# Designing a minibinder for a Corynebacterium DUF4287 domain-containing protein

Target, a DUF4287 domain-containing protein from Corynebacterium: MRFKEPTGKTLEEWLRELGDPSALTHREMAAWFVDKGVPAWWAQSLTVAVEQQIGRRVVGQTCAGTFSASASKTMPGEWEATFEAFTRFMTPDRLPMAGSEPSTSATEKWRYWRTQLIDGSKVVITCQEKPGGKVTFAVNHDGLEDNVSRETMKIHWRGVLGDFVDTR

Starting minibinder: SRDDRYRALIEALERLVDSVDDYDTFKEEASEIIREFSDDDDDDDDDLYDEVLEQAEDYYADRRELRRQ

Predicted structure:
Amino acid sequence: MRFKEPTGKTLEEWLRELGDPSALTHREMAAWFVDKGVPAWWAQSLTVAVEQQIGRRVVGQTCAGTFSASASKTMPGEWEATFEAFTRFMTPDRLPMAGSEPSTSATEKWRYWRTQLIDGSKVVITCQEKPGGKVTFAVNHDGLEDNVSRETMKIHWRGVLGDFVDTR
Amino acid sequence: SRDDRYRALIEALERLVDSVDDYDTFKEEASEIIREFSDDDDDDDDDLYDEVLEQAEDYYADRRELRRQ
């Protein structure tokens, strides 16, 4: 049970104590959980879960108030060569809309591909080396307006990663 | 076991929250943690990552607001 161990109660038990939360803002609800002894991280988790259950997403409670879509794929390949091939593969037509010229960067652990799309959303794709001669590409698409856009973008990026795998 | 892996994952995420001050750094490190515990490409891992990020976004926004006071 997701919340029982970290908070001491199930979501159903918390809902029973909380009563009707429809008059509480996200922040007020999270504070209510903290006042009940729930650690702040789990209080946010419970608040999101309650809002999802009652059909109210937390909108207008944070400055960001947006959605993220992710997708990932692990594939065989040498880390740096596969990332370089990916950067060539990512022509503008693979984007869901027009975006900035992509930039790349690197740390010891990750290779990054980044673009900002014309709707203001941001895409970061990381490439990380995995054991056994494999690499993982992970897409994070932030700043989406709603859950429909999020689900659409998860499908899109899964398709793009799948197409890249097919080229290898 | 799968329950033990899940507990280890949650503990790693809690430690990450305690050590990282900003959402962007959290996003990168959480991605590694979540996807390191999977041996295959699993849409459930991406859904878990999305779920973690959603609460993390609210958590770090709230933390920034409290710092401003």

All structures and effects on binding described here were computed, and none has been tested by experiment.

## Helix 3 and the target's strand at S70

Trial 1 applied Y49N+D50H to helix 3 of the starting design, the first template, and predicted binding was weaker. Binder Y49 had rested against target S70, while D50 had hydrogen-bonded to that serine and formed salt bridges with target R150 and K154. The variant could not be placed reliably, so its contacts are unknown. Histidine lacks the negative charge that suits those basic residues, a plausible cost, although the aromatic ring at 49 was removed at the same time.

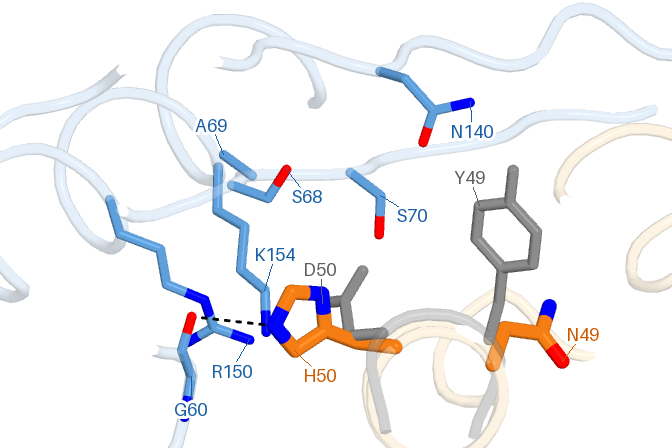
Binder edits Y49N+D50H near target S70, R150 and K154, with old side chains in gray, new ones in orange and target residues in blue. Throughout, dashed lines are the polar contacts of just the one model drawn; the text follows the consensus of the predictions, so the two can differ.

In trial 2, D47Y+V52T+D58N was predicted to be tolerated, with no clear gain, and the template was kept. The binder gave up the salt bridge from position 47 to target K154 and the packing of position 52 on target W41. Binder N58 left target H26, packing on V48 and hydrogen-bonding to R57 instead. New contacts may have offset the losses, but neither binder D47 nor V52 appeared indispensable.

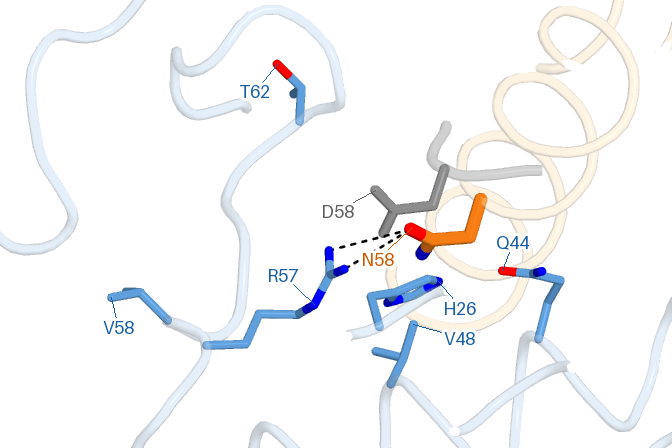
Binder edit D58N with target H26, V48 and R57.

Trial 3, V17M+D46L+L53T, was expected to give a much weaker binder. No dependable model of the complex emerged. In the template, binder V17 on helix 1 lay against target W41, and L53 only grazed target N140. Binder D46 packed on target S70 and A71 and hydrogen-bonded to both the backbone and side chain of S72. A leucine side chain cannot make such bonds, which makes D46L a likely contributor, though it was not tested alone.

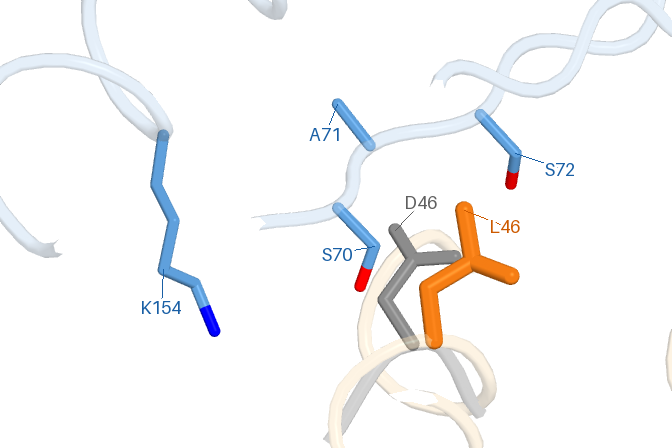
Binder edit D46L beside target S70, A71 and S72.

## Helix 3 between the target's loop and helices

K27S+D50E+E54L, in trial 4, left predicted binding about the same and was not adopted. On helix 2, binder S27 lost the lysine's salt bridge to target D142. The longer acid at binder position 50 still reached target R150 and K154, and added packing and a backbone hydrogen bond at S70. Binder L54 exchanged a salt bridge with target R57 for packing on the loop residues G60 and T62. Gains and losses may have cancelled.

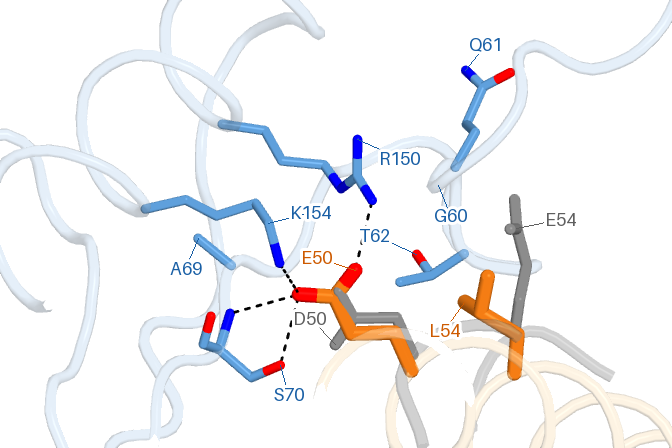
Binder edits D50E+E54L with target G60, T62, S70, R150 and K154.

Trial 5 combined E14V+D50E+Y59H, which was predicted to be tolerated without improving on the template. Binder V14 packed on target W41, where the glutamate had hydrogen-bonded to W42. Binder H59 stayed against target W41 and Q44 and bonded to the W41 backbone, but lost the tyrosine's contact with A40. Binder E50 reproduced the aspartate's interactions, again suggesting that either acid could serve there.

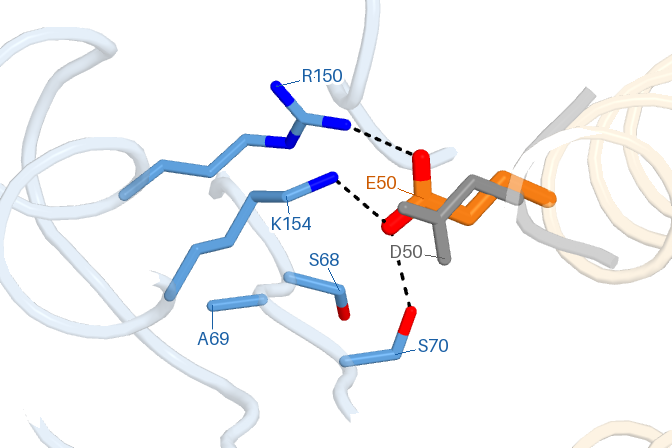
Binder edit D50E facing target S70, R150 and K154.

With E54L alone, in trial 6, predicted binding was stronger, and this design became the template. The leucine again settled on target G60 and T62 at the expense of the R57 salt bridge, and binder Y49 gained a hydrogen bond to target N140. Glycine leaves the backbone exposed and threonine offers a methyl group, so covering them with a nonpolar side chain was probably worth more than an exposed ion pair. The result also suggested that the accompanying edits in trial 4 had masked this benefit.

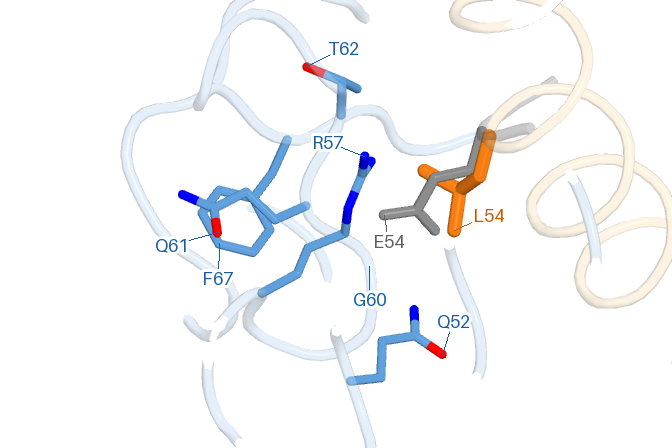
Binder edit E54L beside target R57, G60 and T62.

## The acids of helices 2 and 3

Trial 7 shortened one acid and lengthened another with E32D+D50E, a pair computed to be strongly unfavorable. On helix 2, binder D32 kept its links to target K109 and Q128 and added contacts with K130 and W110. Binder E50 retained its salt bridges and its bonds to target S70. Elsewhere, binder Y49 lost contact with target S70 and N140, and the D46 backbone lost its bond to S70. That loosening may have mattered, but the edited residues' own contacts did not explain so large a drop.

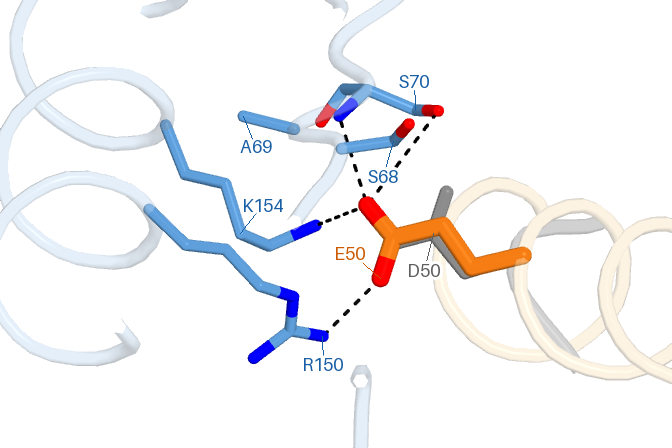
Binder edit D50E with target S70 and the basic residues R150 and K154.

For D47Q+D50N, in trial 8, predicted binding was much weaker. The binder's position was too uncertain for contacts to be read. Both aspartates had paired with target K154, and D50 also with R150. Amides can hydrogen-bond but carry no charge, so these edits left the basic patch without its acidic partners. Since the charge at 47 had been expendable in trial 2, the likelier cause was neutralizing 50, or both positions together.

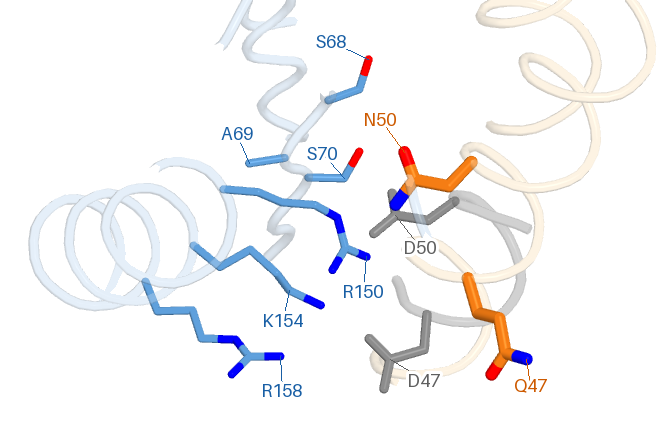
Binder edits D47Q+D50N near target S70, R150 and K154.

Trial 9's D46N+D47S was predicted to be damaging. Binder N46 still hydrogen-bonded to target S70 and S72 and packed on A71, but no longer bonded to the S72 backbone. Binder S47 made no lasting contact in place of the K154 salt bridge, and nearby D43 lost its pairing with target R158. A polar residue at 46 evidently could preserve much of the local fit, while the reduced negative charge probably suited this basic surface less well.

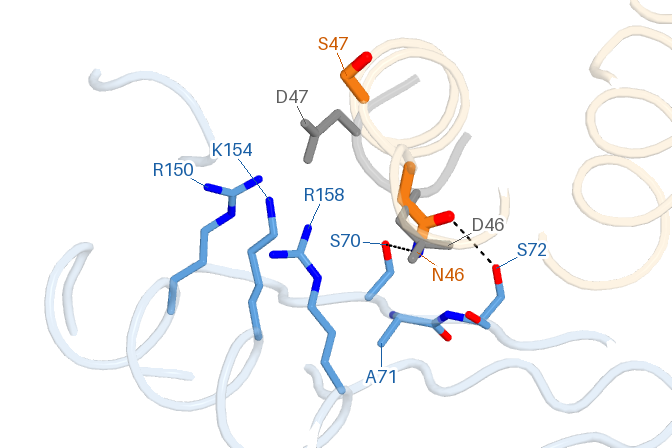
Binder edits D46N+D47S with target S70, S72, K154 and R158.

## Around target W41 and the T62 loop

The single edit A56M on helix 3, in trial 10, was computed to be strongly unfavorable. Methionine packed on target W41 as alanine had, but the contacts of helix 1 changed. Binder V17 left W41 and E14 lost its bond to W42, while I10 and Y6 picked up contacts with those tryptophans. Binder R7 lost its salt bridge to target E5, which now lay near the like-charged binder D3. The larger side chain may have crowded the space around W41.

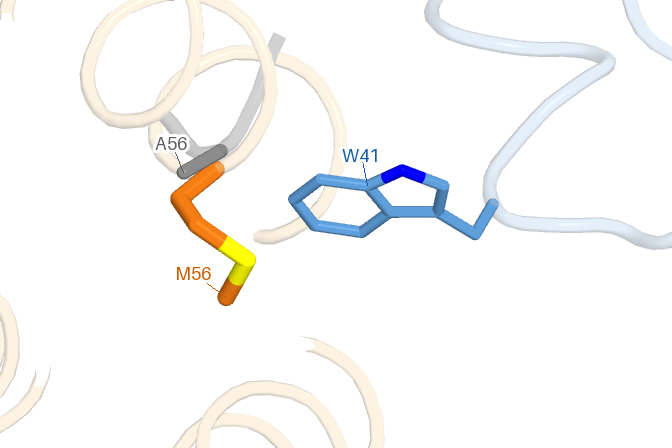
Binder edit A56M against target W41.

Trial 11, E29L+E57A, was expected to yield a weaker binder. On helix 2, L29 lost the glutamate's salt bridge to target K109, and on helix 3, A57 hardly reached target C63, on which the glutamate had packed. The binder also shifted, with its V17 and F26 leaving target W41 as I10 moved onto it. Both edits removed an interaction without supplying another, which may account for the decline.

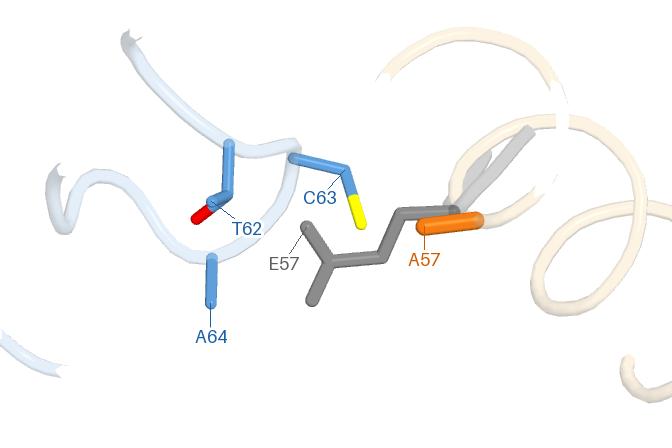
Binder edit E57A beside target T62 and C63.

In trial 12, E32D+Q55I was predicted to be advantageous, and both edits entered the template. Binder I55 packed on target W41 and S45, giving up the glutamine's hydrogen bonds to them. Binder D32 left target K109 and Q128 to pack on W110 and hydrogen-bond to Y112. The binder shifted here too, bringing its I10 and L13 onto target W41 and Y6 onto W42, while V17 and F26 withdrew.

A nonpolar isoleucine suits a tryptophan face, and E32D had been part of a large predicted loss in trial 7, so Q55I is the more tempting explanation. Neither edit was isolated, however. Similar helix 1 contacts had appeared in trials 10 and 11, so that rearrangement alone did not foretell the outcome.

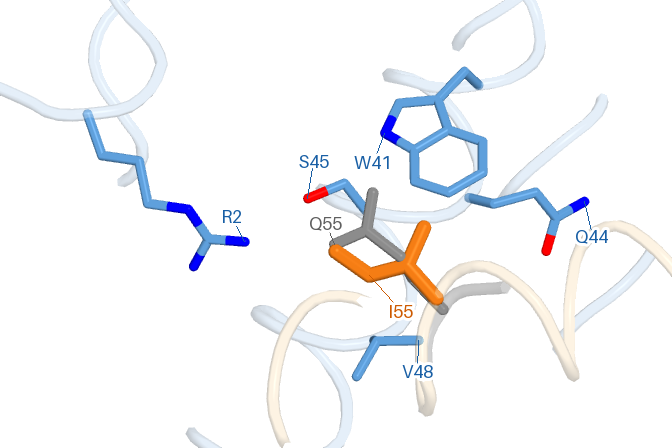
Binder edit Q55I with target W41, Q44 and S45.

Predicted binding was much weaker after trial 13's V52I+L54F+E57R. Binder I52 still touched target W41, F54 extended from target G60 and T62 to S68, and R57 formed a new salt bridge with target D142. These seemingly useful contacts did not explain the result. All the new side chains were larger, so crowding is one possibility.

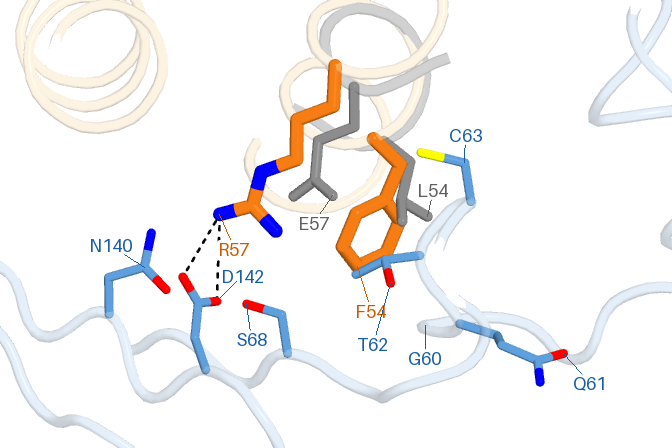
Binder edits L54F+E57R near target G60, T62, S68 and D142.

## The target's strand face and its neighbors

Trial 14 introduced S38E+D46I+D50N, which was predicted to be severely damaging. Modeling gave no trustworthy arrangement of the two chains. Binder S38, in a loop, had only brushed target K130. By contrast, binder D46 had bonded to target S72 and paired with R158, and D50 had paired with R150 and K154. The edits repeated features of trials 3 and 8, a nonpolar residue at 46 and a neutral one at 50, again pointing to these polar contacts as important.

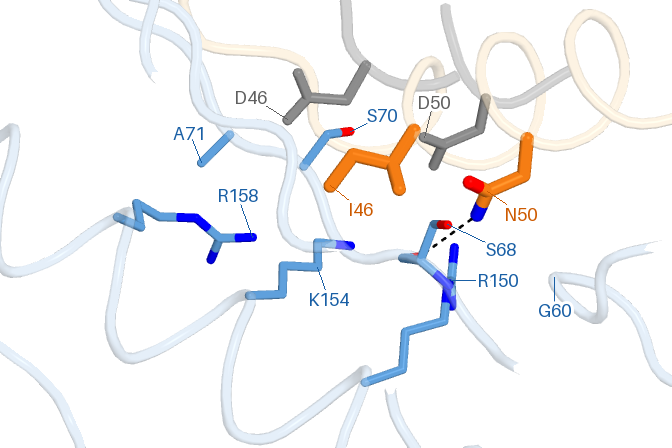
Binder edits D46I+D50N with target S70, R150, K154 and R158.

K27T on its own, in trial 15, was computed to be unfavorable. The short, neutral threonine on helix 2 could not replace the lysine's salt bridge to target D142, and binder D58 also lost its packing on target C63. This supported the idea that K27S had offset the benefit of E54L in trial 4.

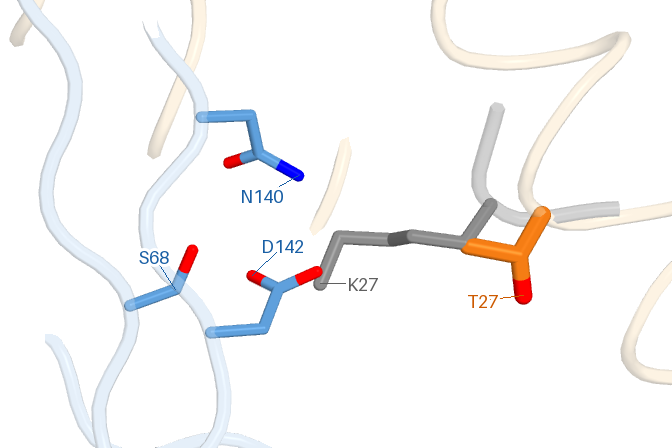
Binder edit K27T near target N140 and D142.

Trial 16 made E14M+Y49F+D50E, and the result was expected to be a stronger binder, so all were kept. Binder M14 packed on target W41, which the glutamate had scarcely reached. Binder F49 kept the ring against target S70 and also packed on N140. Binder E50 held both R150 and K154 while adding packing and a backbone hydrogen bond at target S70, although binder D46 lost its salt bridge to target R158. Better nonpolar coverage may explain the gain, but no edit was isolated, and D50E had accompanied neutral and unfavorable outcomes before.

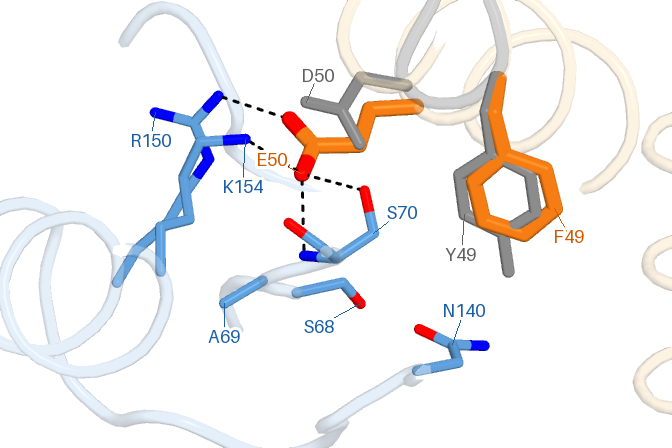
Binder edits Y49F+D50E with target S70, N140, R150 and K154.

## What the target wants from a binder

The best design came from trial 16 and carried E14M+E32D+Y49F+D50E+E54L+Q55I. Its interface was modeled with confidence, and its predicted binding was much stronger than that of the starting design.

Final minibinder: SRDDRYRALIEALMRLVDSVDDYDTFKEEASDIIREFSDDDDDDDDDLFEEVLLIAEDYYADRRELRRQ

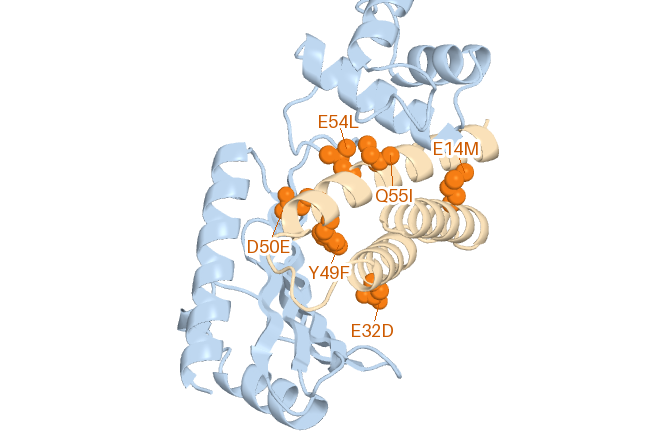
The whole final complex, with the target in pale blue, the binder in pale orange and side chains that differ from the start as orange spheres.

The predictions favored nonpolar cover for target W41, supplied by binder I10, L13, M14, V52, I55 and Y59, with a small alanine at 56. They also favored leucine at binder 54 against target G60 and T62, one of the few preferences established by a single edit. An aromatic ring at binder 49 fitted beside target S70 and N140.

On the polar side, the predictions favored an acid of either length at binder 50 for target S70, R150 and K154, aspartate at 46 for target S72, and lysine at 27 for target D142. The acid at binder 47 appeared more negotiable, and the value of aspartate at 32 depended on its context.

They argued against enlarging binder 56 and against a short neutral residue at 27. On evidence from combined edits, they also disfavored removing the charge at 50, placing a nonpolar residue at 46, and enlarging 52, 54 and 57 together.